User: The target is UPF0213 protein ASA_0550 from Aeromonas salmonicida.

Target sequence: MRKSTMDAEPTSSPPAGQWSIYLVRTAAGLLYTGISTDPIRRLRQHQSGKGSRALRGKGPLVLVWQQTVGNKGAALRLEYRLKQQSKAFKERLVQEPDRWADWSQPWLTVVTPPLEAPQKRPLQAVAKEGSDNREG

Starting minibinder sequence: QEEEDRRFMQERLEEVNRYPSLLGYANRLALIYARWNRLYRKRRKSGADRAEMRRLVAEFRRLFEEYMAALRAQ

The two are predicted to dock like this:
Amino acid sequence: MRKSTMDAEPTSSPPAGQWSIYLVRTAAGLLYTGISTDPIRRLRQHQSGKGSRALRGKGPLVLVWQQTVGNKGAALRLEYRLKQQSKAFKERLVQEPDRWADWSQPWLTVVTPPLEAPQKRPLQAVAKEGSDNREG
Amino acid sequence: QEEEDRRFMQERLEEVNRYPSLLGYANRLALIYARWNRLYRKRRKSGADRAEMRRLVAEFRRLFEEYMAALRAQ
Repeated sequence: MRKSTMDAEPTSSPPAGQWSIYLVRTAAGLLYTGISTDPIRRLRQHQSGKGSRALRGKGPLVLVWQQTVGNKGAALRLEYRLKQQSKAFKERLVQEPDRWADWSQPWLTVVTPPLEAPQKRPLQAVAKEGSDNREG
Repeated sequence: QEEEDRRFMQERLEEVNRYPSLLGYANRLALIYARWNRLYRKRRKSGADRAEMRRLVAEFRRLFEEYMAALRAQ
């Protein structure tokens, strides 16, 4: 029996499905929200002008907050919600980073069916066509 | 020169990533810079503006020394 490529590097590389959400402060003092599997590498791209067009020319850029949040779906939901918050909210988050768990809890709440009764789900053959809400 | 500046910025970023307790310093430094930058960008500067800019530079330097001391204590 031979093993395929199941050898994982347990501590050297983050798993491919692990995402973080972060805030970057621009030279003008504004806050930019982003998500990435590697915020440090992403910020290097931003600082070199190869990242988001919104951050081009806005340097020096400083990472002022980040949090590992899990899979991409969770990261996208959290990014969407955080981007909609006021500047004052984001400033509070940067000053009180331990409050993230409390403040983001409602954004992670998903209607979970009972464990034993997955019947009677509405047919959410919801059209996944066409609509997105990603913004950068 | 430009590469050296970029390397300097990357080193600070990696330090903050490795030691999350340093994020508070990074934010405070960035806020001082933003205040200085707003004054720097004004088309006309009063003597009070120039005095405040000098104060912000001194404050930045002191805080950066605190950052470096905190980093070395890690």

Advisor: The structures and effects described here are a model's predictions, plausible but not verified by measurement.

User: Explain whether mutating the binder from N to L at position 17 gains or loses predicted affinity.

Advisor: It gains a great deal, and this candidate becomes the parent sequence. On the binder's first helix, N17 touches target I40 and hydrogen-bonds to Q66, whereas L17 rests against target L43. The binder shifts, bringing its Q10 and L13 onto target P60. Pairing two nonpolar leucines may favor this new placement.

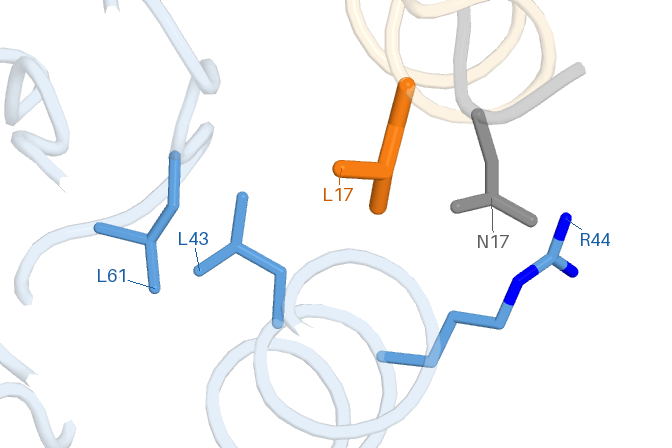
N to L at position 17 near target L43, R44 and L61, with the old binder overlaid on the new pose, the old side chain gray, the new one orange and target residues blue. Dashes in these pictures mark polar contacts in a single prediction; the discussion ignores those that don't recur across predictions.

User: Determine whether predicted binding rises after E to L at position 14 and N to I at position 37.

Advisor: No, it falls. Both positions only graze the target before and after, 14 near target Q47 and 37 near target A27, so the added nonpolar surface probably stays exposed. Binder N27 also loses target V94.

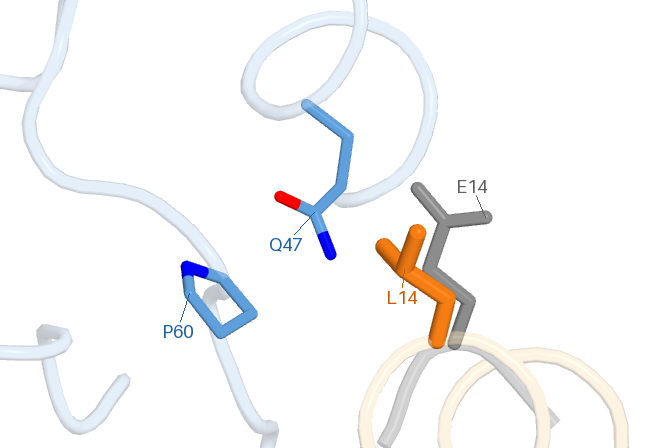
E to L at position 14, with target Q47 and P60.

User: Is a candidate with L to M at position 23 and L to Y at position 31 predicted to bind less well than the parent sequence?

Advisor: Yes, far less well, with no reliable placement. In the parent's second helix, L23 lies against target L63, V64 and W65, and L31 against target R25. Either mutation could spoil that fit along the target's strands.

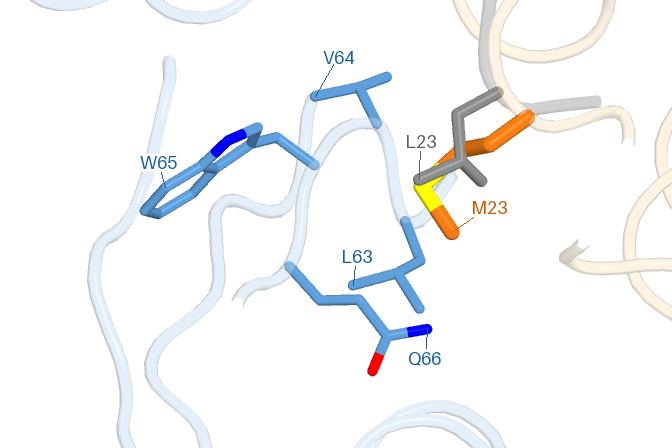
L to M at position 23, with target L63, V64 and W65.

User: Does P to Q at position 20 with A to M at position 30 gain or lose modelled affinity?

Advisor: It loses heavily, and the binding arrangement becomes uncertain. The parent's loop residue P20 touches target I40, while its A30 nestles against target R25 and V62. A looser loop or crowding by methionine could be responsible.

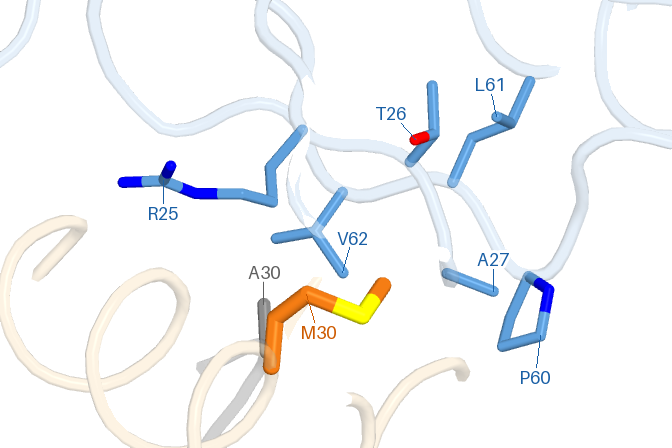
A to M at position 30, with target R25, A27 and V62.

User: Determine whether computed binding rises after E to L at position 14 and L to D at position 17.

Advisor: Yes, it rises, and both mutations enter the parent sequence. Binder L14 only brushes target Q47, as E14 does. Binder D17 trades target L43 for V62 and L63, and hydrogen-bonds to the L63 backbone. Satisfying a strand's backbone group plausibly helps, though the two mutations are not separated.

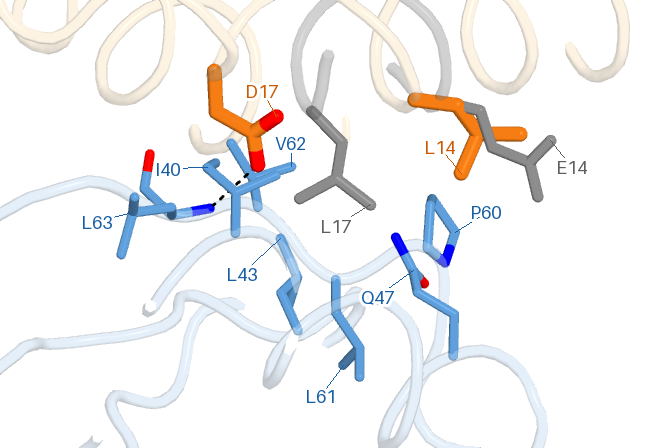
L to D at position 17 and E to L at position 14, with target L43, Q47, V62 and L63.

User: Is binding expected to weaken with A to W at position 30 and Y to M at position 33?

Advisor: Yes, greatly, and no dependable complex emerges. Tryptophan may be too large for alanine's place against target R25 and V62, while methionine removes the ring that rests on target A27 and P60.

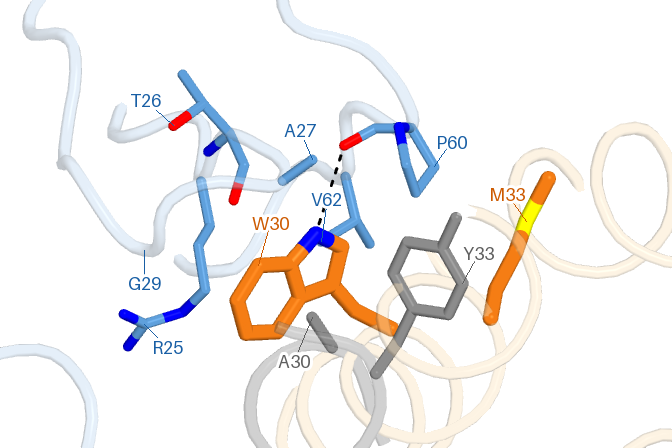
A to W at position 30 and Y to M at position 33, with target R25, A27, P60 and V62.

User: Explain whether D to F at position 17 with A to I at position 34 gains or loses predicted affinity.

Advisor: It loses a great deal. The binder shifts, its F17 lying along target L63 through Q66 and its I34 reaching target R25 and V62. These new contacts apparently cannot replace the hydrogen bond to target L63 and the hold of binder Q10 and L13 on target P60.

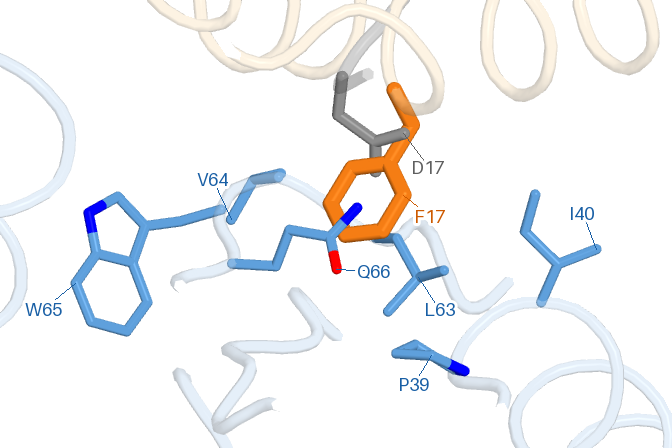
D to F at position 17, overlaid on the new pose, with target L63 through Q66.

User: Does modelled binding rise after Y to M at position 33 and A to V at position 34?

Advisor: No, it falls. Binder V34 meets target A27, A28 and G29 more closely than alanine does, but M33 scarcely reaches target P60, which binder Q10 and L13 also leave. Uncovering that proline may outweigh the gain.

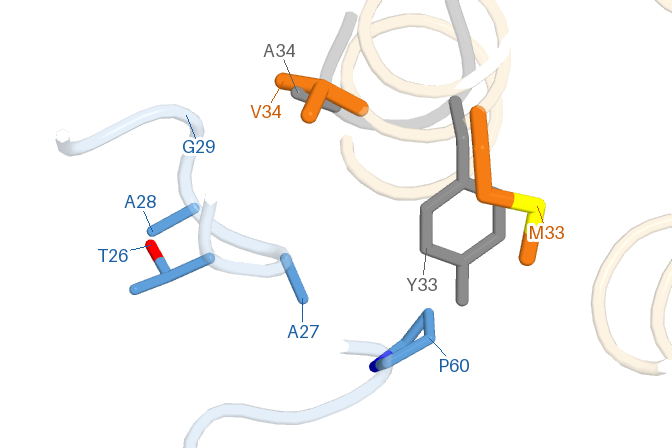
A to V at position 34 and Y to M at position 33, with target A27, A28, G29 and P60.

User: Is the candidate with N to L at position 37 predicted to bind less well?

Advisor: No, about as well, and the parent sequence stays. Leucine settles against target A27, which asparagine only skims, and binder Y19 and S21 meet the target's N-terminal stretch. These additions seem to matter little.

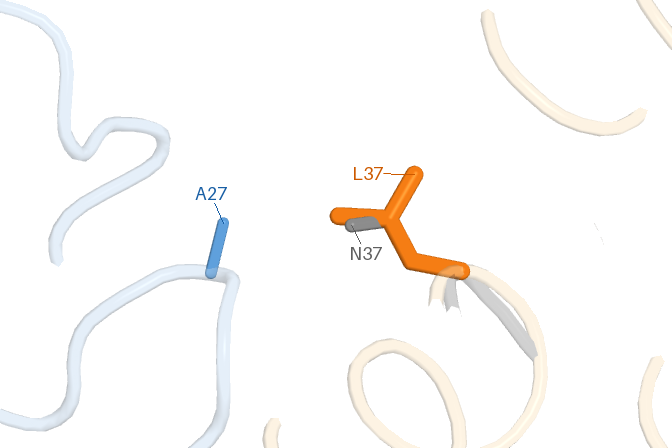
N to L at position 37, overlaid on the new pose, with target A27.

User: Does D to V at position 17 with N to F at position 27 gain or lose computed affinity?

Advisor: It loses sharply, leaving the binder's position unresolved. In the parent sequence, D17 hydrogen-bonds to target L63 and N27 to target R25. Neither new side chain can make such bonds, which may explain the loss.

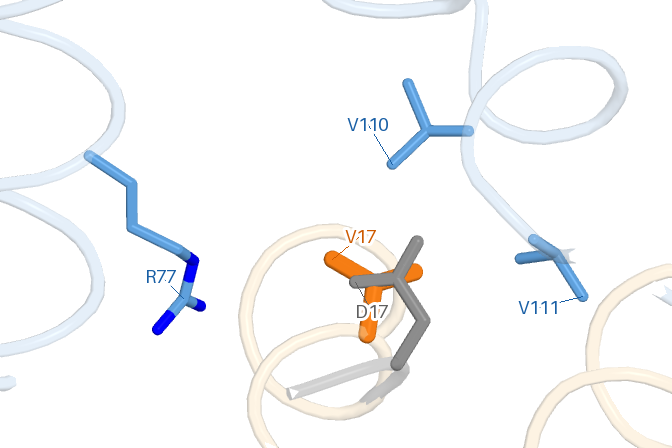
D to V at position 17, overlaid on the new pose, with target R77, V110 and V111.

User: Determine whether predicted binding rises after A to I at position 26 and N to W at position 27.

Advisor: No, it falls steeply, without a trustworthy placement. The parent's A26 lightly touches target V62 through V64, and its N27 fits among target R25, V64 and V94. Bulkier residues may push the second helix off these strands.

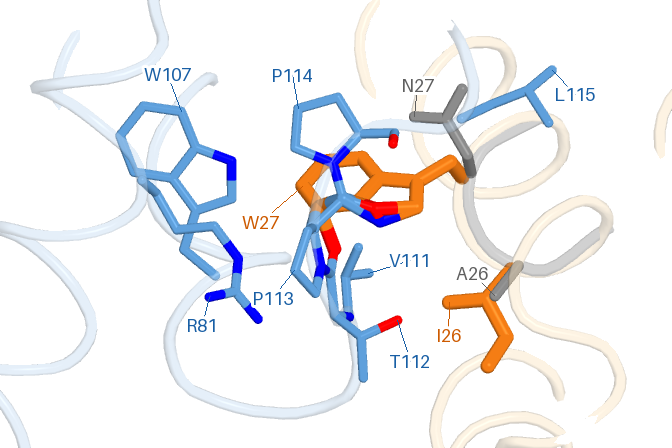
N to W at position 27 and A to I at position 26, overlaid on the new pose, with target R81, W107 and V111.

User: Is the candidate with Y to S at position 33 and N to S at position 37 expected to bind less well?

Advisor: Yes, less well. Binder S33 gives up tyrosine's contacts with target A27 and P60, probably because it is too short, while position 37 remains marginal. Binder L23 also loses target L63 and W65.

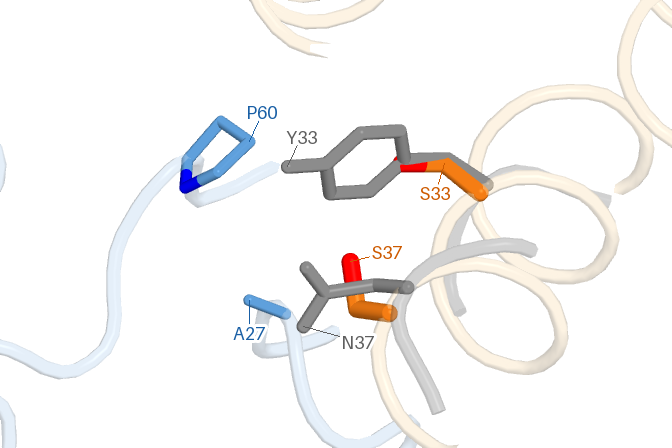
Y to S at position 33 and N to S at position 37, with target A27 and P60.

User: Explain whether L to S at position 14 gains or loses modelled affinity.

Advisor: It loses heavily, and the binder has no clear placement. The contacts do not explain this, since binder L14 merely grazes target Q47. Serine favors helices less than leucine or glutamate does, so it might destabilize the first helix.

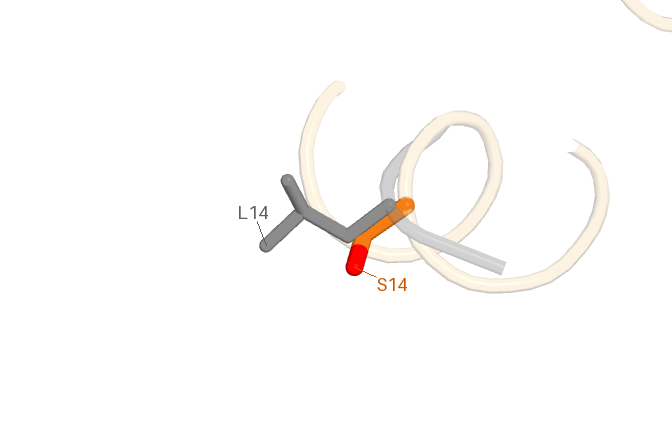
L to S at position 14, overlaid on the new pose.

User: Does computed binding rise after L to W at position 13 and D to F at position 17?

Advisor: No, it drops greatly, and the complex is uncertain. Tryptophan may not fit where binder L13 meets target P60 and V62, and phenylalanine's side chain cannot keep the hydrogen bond to target L63.

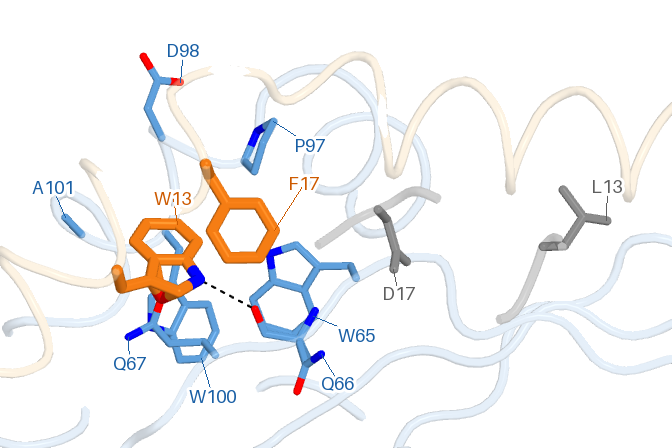
L to W at position 13 and D to F at position 17, overlaid on the new pose, with target W65, Q66 and W100.

User: Is binding predicted to weaken with N to H at position 27 and L to K at position 31?

Advisor: Yes, greatly, although both positions keep their contacts and binder H27 adds target Q95. Lysine puts a positive charge beside target R25, which may repel it. Elsewhere, binder D17 loses its hydrogen bond to target L63, and binder L13 leaves target P60.

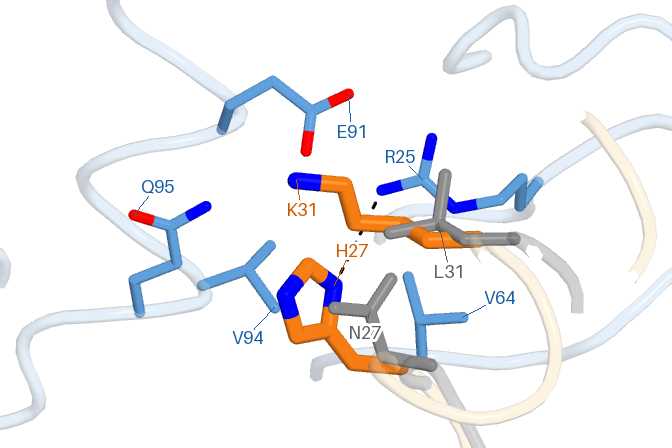
N to H at position 27 and L to K at position 31, with target R25, V64, V94 and Q95.

User: Does R to F at position 18 with N to V at position 27 gain or lose expected affinity?

Advisor: It loses a great deal, with no reliable binding arrangement. Binder R18 hardly reaches target I40, so removing the amide that bonds to target R25 seems the likelier cause, though neither mutation is isolated.

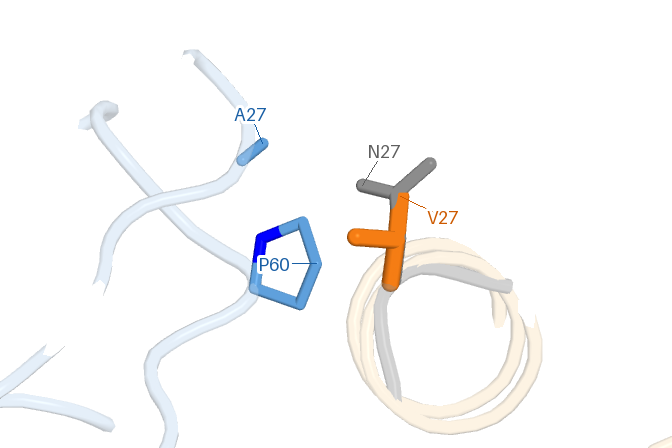
N to V at position 27, overlaid on the new pose, with target A27 and P60.

User: Determine whether modelled binding rises after N to Y at position 27 and Y to W at position 33.

Advisor: No, it falls sharply, and the placement is doubtful. Both side chains grow, possibly overfilling the sites by target R25, V64 and V94 and by target A27 and P60.

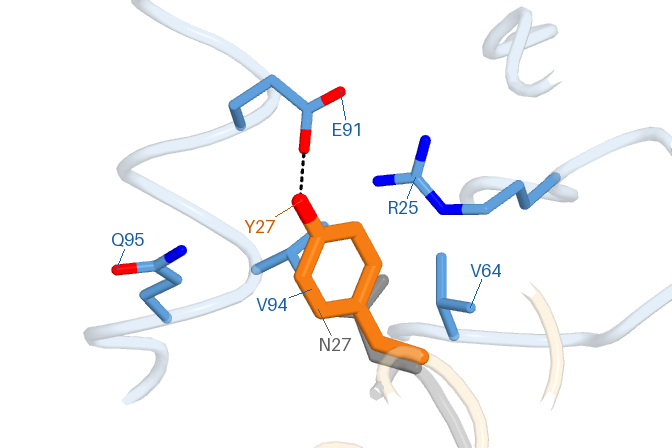
N to Y at position 27, with target R25, V64 and V94.

User: Is the candidate with D to H at position 17 and Y to R at position 33 predicted to bind less well?

Advisor: Yes, far less well, with no settled position. Histidine may miss aspartate's hydrogen bond to target L63, and charged arginine may suit the nonpolar target A27 and P60 less than tyrosine does.

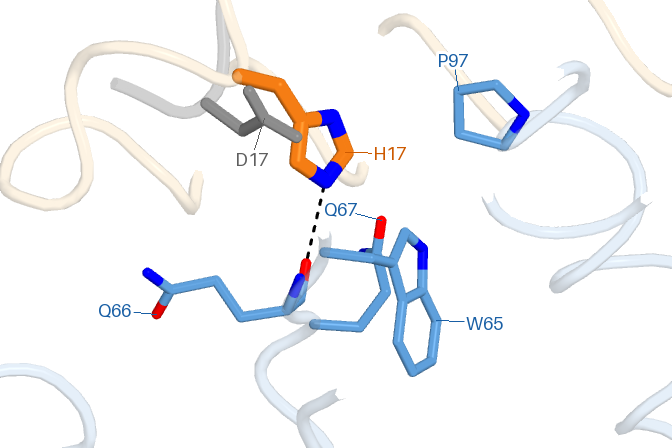
D to H at position 17, overlaid on the new pose, with target W65, Q66 and Q67.

User: Explain whether D to N at position 17 with R to K at position 18 gains or loses predicted affinity.

Advisor: It gains slightly, and both mutations are kept. Binder N17 retains the hydrogen bond to the target L63 backbone and touches target L43 instead of V62. Binder K18 makes no lasting contact, while binder P20 gains target I40. A neutral amide may suit these nonpolar surroundings, but either mutation could contribute.

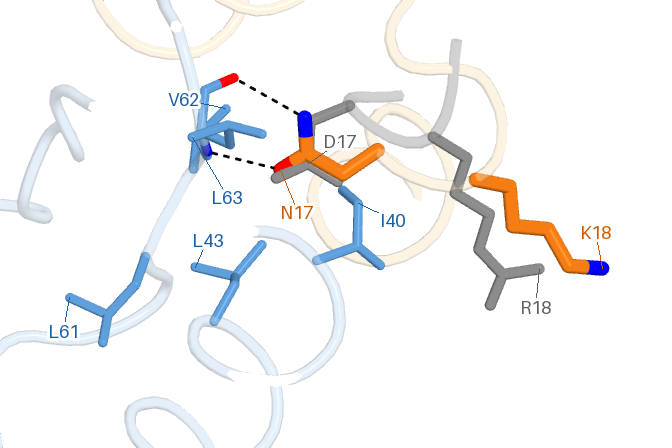
D to N at position 17 and R to K at position 18, with target I40, L43 and L63.

User: Which candidate is best overall, and what does this target want from a binder?

Advisor: That last candidate is best: QEEEDRRFMQERLLEVNKYPSLLGYANRLALIYARWNRLYRKRRKSGADRAEMRRLVAEFRRLFEEYMAALRAQ

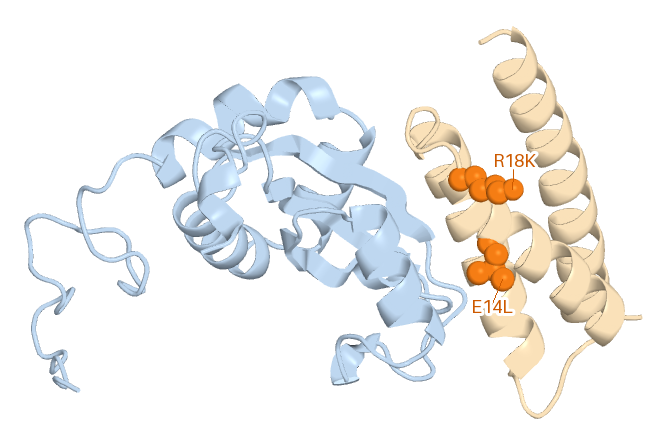
The whole final complex, with the target pale blue, the binder pale orange and side chains that differ from the start as orange spheres.

It is predicted to bind far better than the start, with a confidently modelled interface. The net mutations are just E to L at position 14 and R to K at position 18. Position 17 returns to asparagine, now bonding to the target L63 backbone instead of Q66.

The predictions favor nonpolar contact along the target's strands, anchored by two compact polar side chains: asparagine or aspartate at binder position 17 for the target L63 backbone, and asparagine at 27 for target R25. Around them, they favor binder L23 on target L63 through W65, a small A30 and nonpolar L31 beside target R25, and binder P20 on target I40. Target P60 is best kept covered by binder Q10, L13 and Y33. Binder position 14 prefers leucine to serine despite little contact.

The predictions disfavor bulky replacements at binder positions 27 and 30, rings at 17 and replacing Y33, although that evidence comes from paired mutations. Extra contact at 34 or 37 brings no predicted gain in these candidates.